The target is actin-related protein 2/3 complex subunit 5, from Boreoeutheria.

Target sequence: MLRAFHAALRNSPVNTKNQAVKERAQGVVLKVLTNFKSSEIEQAVQSLDRNGIDLLMKYIYKGFEKPTENSSAVLLQWHEKALAVGGLGSIIRVLTARKTV

Starting nanobody, numbered sequentially rather than by an antibody scheme: QVQLVESGGGSVQAGGSLRLSCAASGRISSFNIVAWFRQAPGKERENVAVILIKFGRPYYAESVKGRFTISRDNAKNTVYLQMNSLKPEDTAVYYCAAVRFDFDDDDYDGDYFYWGQGTQVTVSS

Predicted starting complex, target first:
Amino acid sequence: MLRAFHAALRNSPVNTKNQAVKERAQGVVLKVLTNFKSSEIEQAVQSLDRNGIDLLMKYIYKGFEKPTENSSAVLLQWHEKALAVGGLGSIIRVLTARKTV
Amino acid sequence: QVQLVESGGGSVQAGGSLRLSCAASGRISSFNIVAWFRQAPGKERENVAVILIKFGRPYYAESVKGRFTISRDNAKNTVYLQMNSLKPEDTAVYYCAAVRFDFDDDDYDGDYFYWGQGTQVTVSS
Repeated sequence: MLRAFHAALRNSPVNTKNQAVKERAQGVVLKVLTNFKSSEIEQAVQSLDRNGIDLLMKYIYKGFEKPTENSSAVLLQWHEKALAVGGLGSIIRVLTARKTV
Repeated sequence: QVQLVESGGGSVQAGGSLRLSCAASGRISSFNIVAWFRQAPGKERENVAVILIKFGRPYYAESVKGRFTISRDNAKNTVYLQMNSLKPEDTAVYYCAAVRFDFDDDDYDGDYFYWGQGTQVTVSS
């Protein structure tokens, strides 16, 4: 689980305008996030550095906008844990970023 | 173009309360978040509260947690900041901000973030 999680975030295509690549990456990330048990989320979030938290938050907000089957409930759990580590500053950084996922 | 208008600012003694309103010209249900920021003289603008509009979930900076409450009223297209137990350190211009995140638009022209004009809050000791 953790290895797939870090790999999905490491391969994020933040500097491309190719929408098909971005959508495929979003699908991989969402699949990984939904496979975690609720009890495992905090440890996964705590394994990230600041850039990882910001990247995770970008995917969370994208998932809120484009929800899939029951994805919002999972993403809310991830959001709570990520915010506990990254603070309100992570929200600002994500929402003022010029490039996104 | 969405416009945000803050109201409810003013002067109050320490320990007092104020309620700020942020009225949107469009439907606030279209935003991902609405946030309150503040900027004191000579300081950087700081985020004090955020609400996830879709879910009604509030989040707070540690400096205001337990004293401030952010809430929304989708029917009135308005977000509120109830400020209790005010301190002189809360003196600042308070800004409402909203984000409509469009992941299909990779340009940085500023269309994602909407700001109000600000409302002054002054807390005297």

All structures and effects on binding described here were predicted by computer, and none was measured.

## Trial 1: V50Y

The replacement V50Y, in the binder's CDR2, was disfavored by the calculation. Valine had rested against L88 and I91, two hydrophobic residues on a target helix. With tyrosine, the complex could not be modelled reliably, so its new contacts are unknown. A large ring with a polar tip may fit poorly in a space suited to a small, greasy side chain. The starting design remained the incumbent, the best so far.

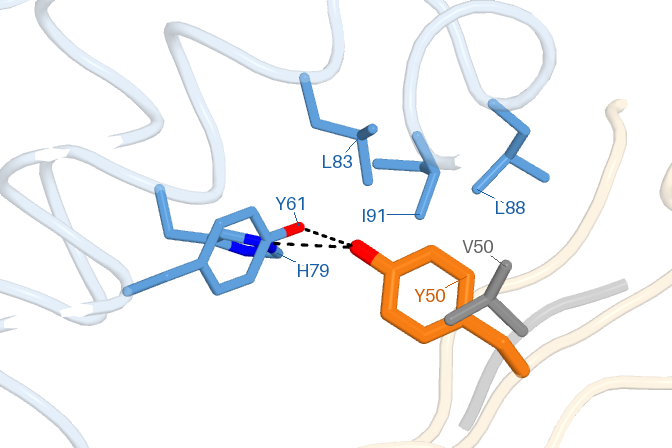
V50Y near target residues L88 and I91, with the old side chain in gray, the new one in orange and the target's residues in blue. Dashes in these pictures mark polar contacts in a single prediction; the text goes by what most predictions agree on, which may be fewer bonds.

## Trial 2: F55H

F55H, also in CDR2, was strongly disfavored. The phenylalanine had nestled among the target's F64, S72 and L76, a mostly nonpolar patch, and the histidine variant had no dependable placement on the target. Histidine keeps a flat ring but is smaller and much more polar, which probably makes it a poor partner for F64 and L76.

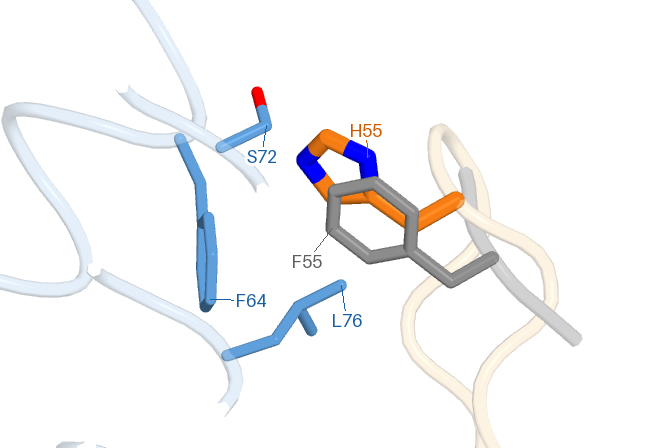
F55H with target residues F64, S72 and L76.

## Trial 3: K54Y

The calculation disfavored K54Y, one position earlier in CDR2. Lysine had only brushed the target's F64 and P67, and tyrosine found no lasting contact at all. Elsewhere, the binder's Y108 lost its contact with target R98. The added aromatic surface apparently gained nothing here, and lysine stayed.

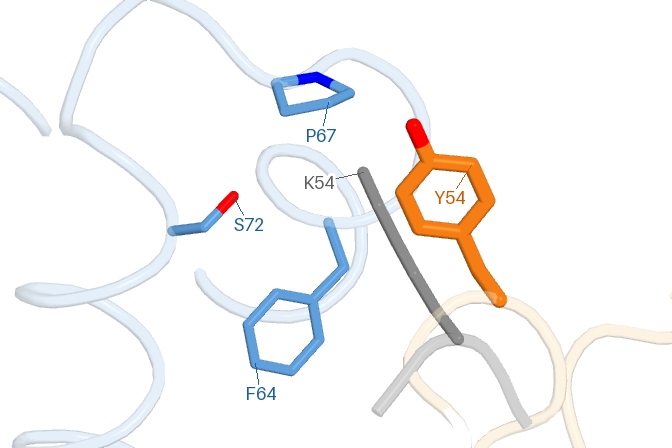
K54Y with target residues F64, P67 and S72.

## Trial 4: D104Y and Y108K

Two CDR3 replacements, D104Y and Y108K, were together favored by the calculation. D104 had formed a salt bridge with the target's K66, but it also sat near the like charge of target E23. Tyrosine gave up the bridge, removed that repulsion and lay against target E23, K62, E65 and K66. Long charged side chains have nonpolar stems, and a neutral ring can rest on these whatever the charge at their tips.

At position 108, tyrosine had touched target R98, whereas lysine held no contact. The binder's L52 also gained target F64, while its F101 lost target L95. The contacts pointed to Y104 as the likelier source of the gain, but this trial could not separate the two replacements. Both entered the incumbent.

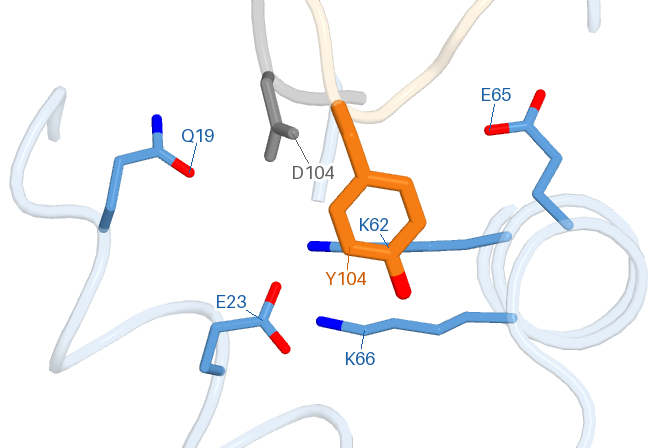
D104Y with target residues Q19, E23, K62, E65 and K66.

## Trial 5: F55M

F55M in CDR2 was heavily disfavored. No trustworthy arrangement of the complex emerged once phenylalanine was removed from the target's F64, S72 and L76. Methionine is hydrophobic, but it is flexible and has no flat face. Taken with the histidine result, this suggests that the patch needs a particular shape as well as nonpolar character.

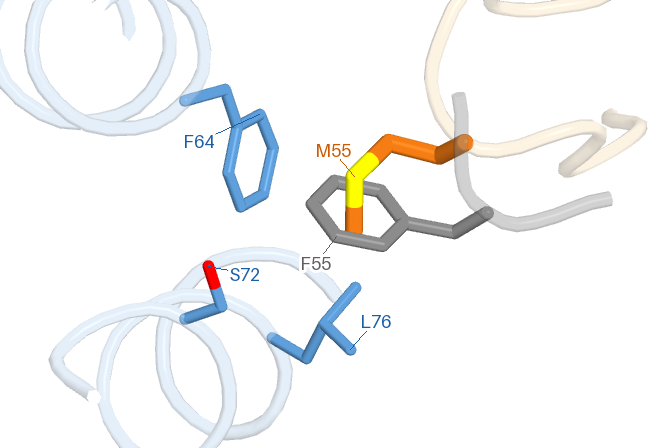
F55M with target residues F64, S72 and L76.

## Trial 6: Y59W

The calculation strongly disfavored Y59W in CDR2. Tyrosine had lain against the target's H79 and L83 while hydrogen bonding to H79. The tryptophan variant could not be positioned with any certainty. Its double ring is wider and offers its polar group in a different place, so it may have spoiled both the fit and the hydrogen bond.

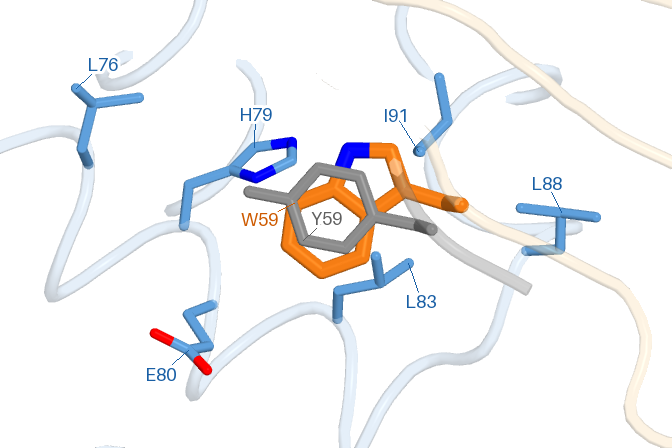
Y59W with target residues H79, L83 and their neighbors.

## Trial 7: F55W and K108L

Pairing F55W in CDR2 with K108L in CDR3 was strongly disfavored. F55 had been seated on the target's F64, S72 and L76, while K108 had no persistent partner, and the variant's structure was too uncertain to read. An oversized ring at position 55 is a plausible cause, given that position's earlier sensitivity, but a contribution from L108 cannot be excluded.

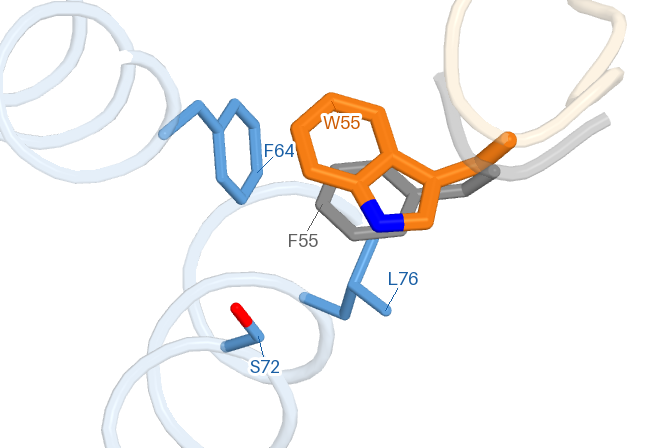
F55W with target residues F64, S72 and L76.

## Trial 8: Y59S and Y112W

Y59S in CDR2, combined with Y112W in CDR3, was disfavored by the calculation. Serine only grazed the target's H79, L83 and L88, where tyrosine had supplied close contact and a hydrogen bond to H79. Neither residue at position 112 engaged the target consistently.

The binder's F101 regained target L95, and its D106 formed a hydrogen bond to target T100, but these did not compensate. Losing the ring at position 59 is the more obvious explanation, although the replacements were not tested separately.

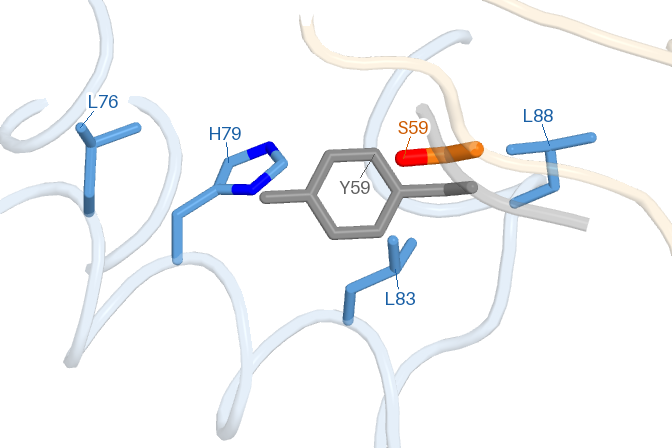
Y59S with target residues L76, H79, L83 and L88.

## Trial 9: Y59F

The conservative CDR2 replacement Y59F was disfavored as well. Phenylalanine kept the ring against the target's H79 and L83 but could not make the hydrogen bond to H79. The salt bridge between binder R57 and target E80 also disappeared. Since the two side chains differ only by a hydroxyl, that group appears to matter, either directly or by holding the surrounding loop in position.

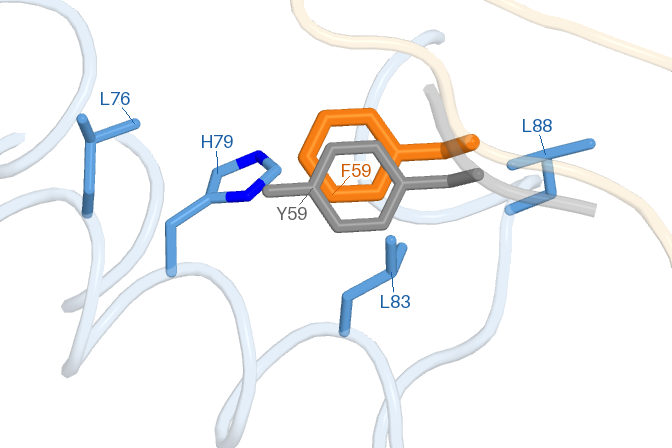
Y59F with target residues L76, H79, L83 and L88.

## Trial 10: N32H

In CDR1, the calculation disfavored N32H. Asparagine had made only glancing contact with the target's E65 and L95. Histidine formed a hydrogen bond to E65, and the binder's Y104 gained one to target K66.

However, binder F103 lost target T100 and Y104 lost target K62, even as an unfavorable approach between binder D102 and target E65 was relieved. The larger side chain may have nudged CDR3 out of place. New hydrogen bonds do not necessarily pay for lost packing.

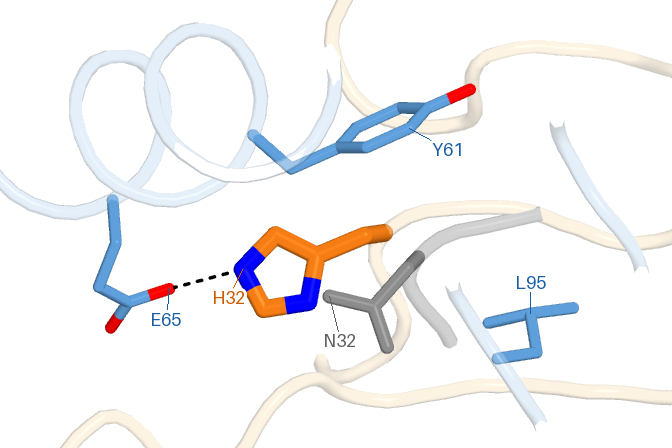
N32H with target residues Y61, E65 and L95.

## Trial 11: I33V and L52V

Shortening two side chains, with I33V in CDR1 and L52V in CDR2, was disfavored. Position 33 kept the target's L95 but no longer reached I91. Position 52 kept the target's Y61 and F64 but no longer reached H79. Each valine is one carbon smaller than the residue it replaced, so the pair probably left the interface underfilled. How the cost divided between them is unknown.

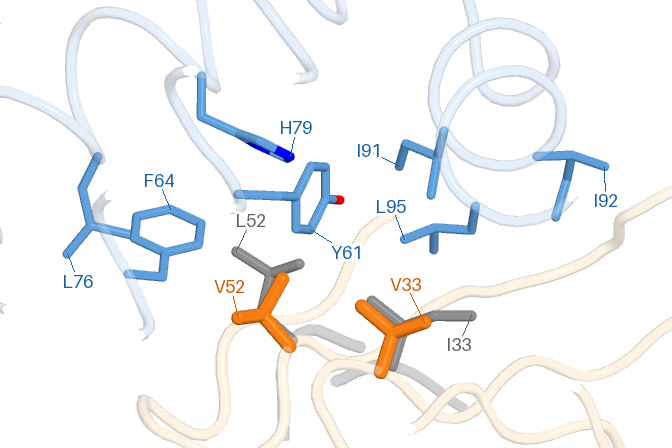
I33V and L52V with target residues Y61, F64, H79, I91 and L95.

## Trial 12: N32R

N32R in CDR1 was strongly disfavored by the calculation. Although the target's acidic E65 was nearby, arginine formed no salt bridge and, like asparagine, merely skimmed E65 and L95. The binder's L52 lost target F64 and H79, and its V99 lost target L95, while framework residue N47 gained target I92. As with histidine, extra bulk at position 32 seems to have disturbed the packing of other loops.

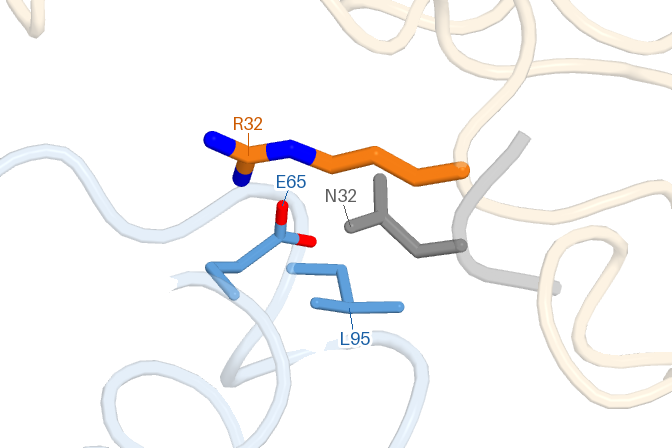
N32R with target residues E65 and L95.

## Trial 13: F113L

The calculation favored F113L in CDR3. Leucine touched the same helical target residues as phenylalanine had, I92 and T96, so the contacts do not explain the gain. A smaller aliphatic side chain may simply sit more comfortably against this part of the helix. L113 joined Y104 and K108 in the incumbent.

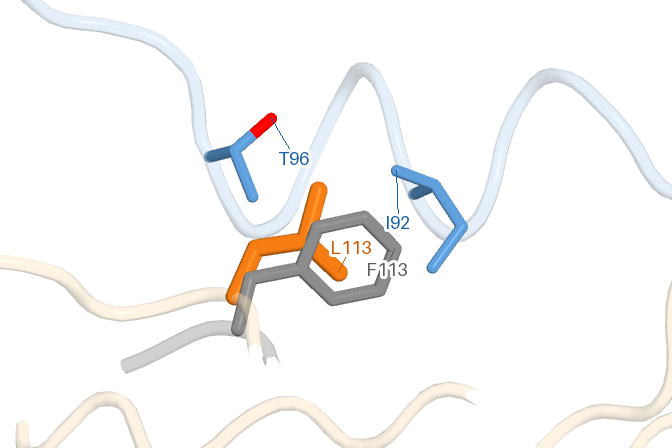
F113L with target residues I92 and T96.

## Trial 14: I33L

I33L in CDR1 was sharply disfavored. Leucine contacted the target's I91 and L95 just as isoleucine had, and again the contacts offer no explanation. The two residues are the same size but branch at different carbons. With the earlier valine variant also faring worse, albeit alongside another replacement, this site may need both the length and the shape of isoleucine.

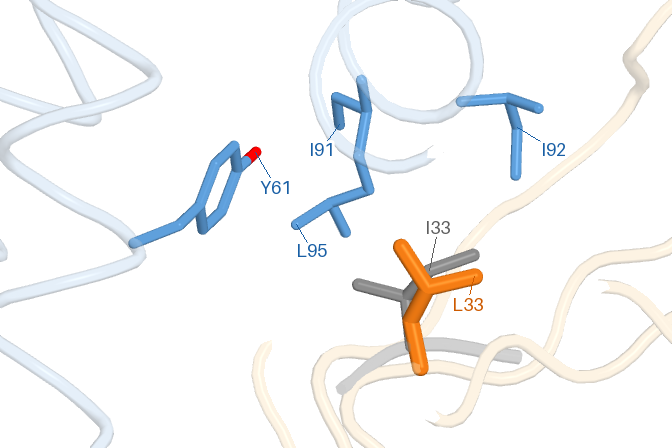
I33L with target residues Y61, I91, I92 and L95.

## Trial 15: D106H

D106H in CDR3 was favored by the calculation. Aspartate had hydrogen bonded to the target's Q19, while histidine had no regular partner on the target. The gains appeared elsewhere: binder N32 settled against target L95, binder V99 reached target T96, and binder Y104 formed a hydrogen bond to target E23.

The benefit was therefore probably indirect. Removing a charge from this acidic loop, or releasing its tie to target Q19, may have let it seat better. H106 was carried into the incumbent.

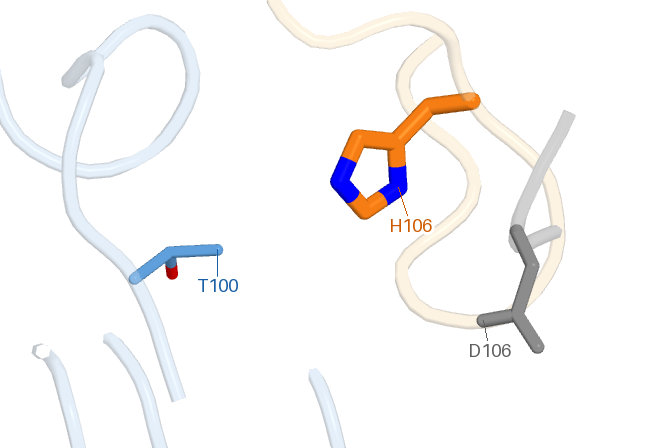
D106H near target residue T100, with the old binder laid onto the new pose.

## Trial 16: Y104D

Restoring the original CDR3 aspartate with Y104D was strongly disfavored. The salt bridge to the target's K66 returned, but so did the repulsion from target E23. Gone were tyrosine's hydrogen bond to E23 and its broad contact with target E23, K62, E65 and K66.

The binder's F103 also lost a backbone hydrogen bond to target E65, and its L52 traded target Y61 for F64. Scattered gains, such as a hydrogen bond from binder N32 to target E65, did not make up the difference. This reversal isolated position 104 and showed that, in this background, tyrosine itself supported the predicted binding.

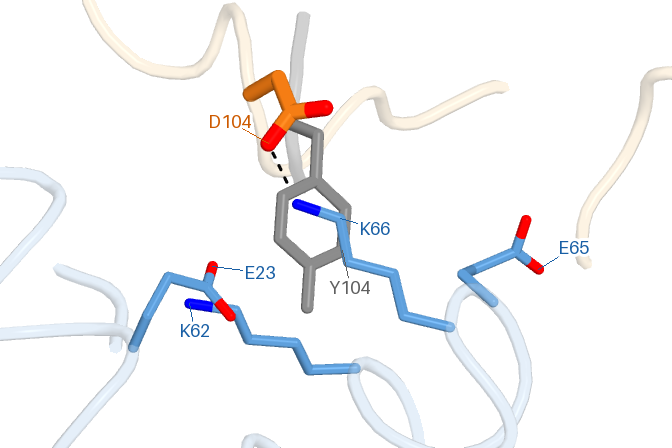
Y104D with target residues E23, K62, E65 and K66.

## Trial 17: Y59R

The calculation heavily disfavored Y59R in CDR2. Tyrosine's contacts with the target's H79 and L83 gave way to a complex that could not be predicted with confidence. Arginine can donate hydrogen bonds, but a flexible, charged chain is probably a poor substitute for a ring lying against leucine. Of the residues tried here, only tyrosine combined a six-membered ring with a hydroxyl at its tip.

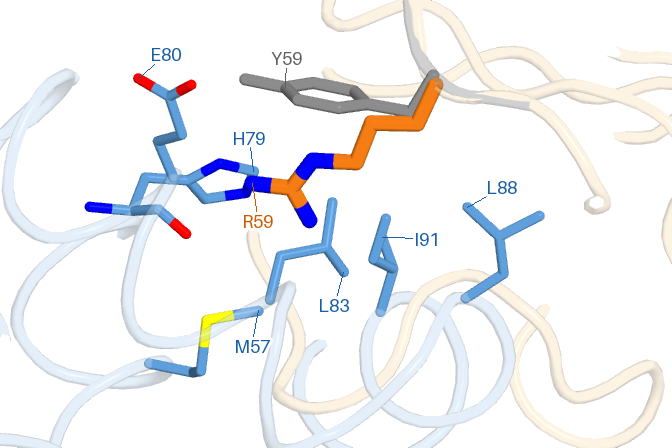
Y59R near target residues H79, E80 and L83, with the variant laid onto the earlier design's pose.

## Trial 18: F55R

F55R in CDR2 was strongly disfavored, and the variant had no reliable binding geometry. Putting arginine where phenylalanine had met the target's F64, S72 and L76 would bring a charge into a largely nonpolar patch, which is likely to be costly. The incumbent kept F55.

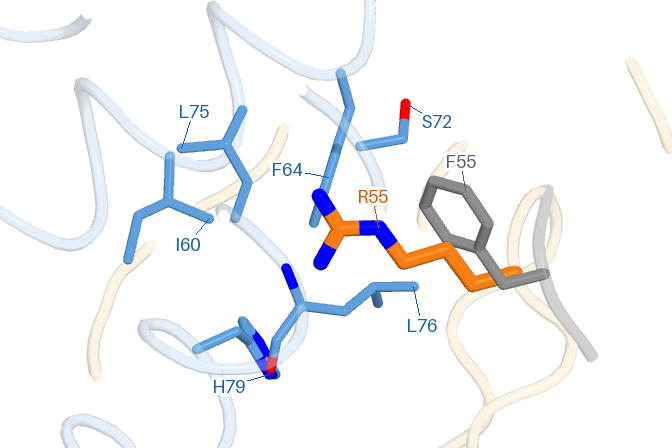
F55R near target residues F64, S72 and L76, with the variant laid onto the earlier design's pose.

## What the target wants

The best design was the incumbent established in trial 15, carrying D104Y, D106H, Y108K and F113L, all in CDR3. The calculation strongly favored it over the start, and its interface was predicted with confidence.

Final sequence: QVQLVESGGGSVQAGGSLRLSCAASGRISSFNIVAWFRQAPGKERENVAVILIKFGRPYYAESVKGRFTISRDNAKNTVYLQMNSLKPEDTAVYYCAAVRFDFYDHDKDGDYLYWGQGTQVTVSS

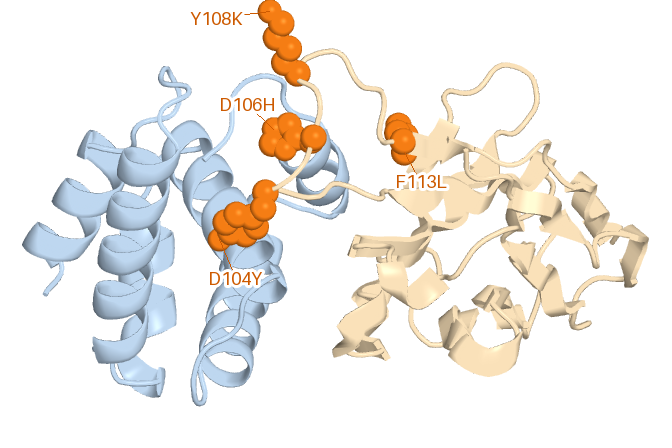
The whole final complex, with the target in pale blue, the binder in pale orange and the side chains that differ from the start as orange spheres.

Against the target's helical stretch of L88, I91, I92, L95 and T96, the predictions favor closely fitted hydrophobic side chains. Binder I33, V50 and L113 each did better than the alternatives tried, and F37, N47 and V99 also contact this surface.

In the binder's CDR2, they favor phenylalanine at 55 for the target's F64, S72 and L76, and tyrosine at 59 for packing against target H79 and L83 and hydrogen bonding to H79. Binder L52 contacts target Y61 and H79, while binder K54 hydrogen bonds to the backbone of target F64.

For the target's mixed charges at E23, K62, E65 and K66, they favor a neutral tyrosine at binder position 104 over aspartate, even at the cost of a salt bridge. Next to it, binder F103, which was never varied, spans the target's Y61, K62, E65, L95, T100 and V101. Histidine is preferred to aspartate at binder position 106, apparently for indirect reasons.

The predictions argue against extra bulk at binder positions 32 and 50, tyrosine at 54, reshaping I33 or shortening it together with L52, replacing F55 or Y59, and placing a negative charge beside the target's E23.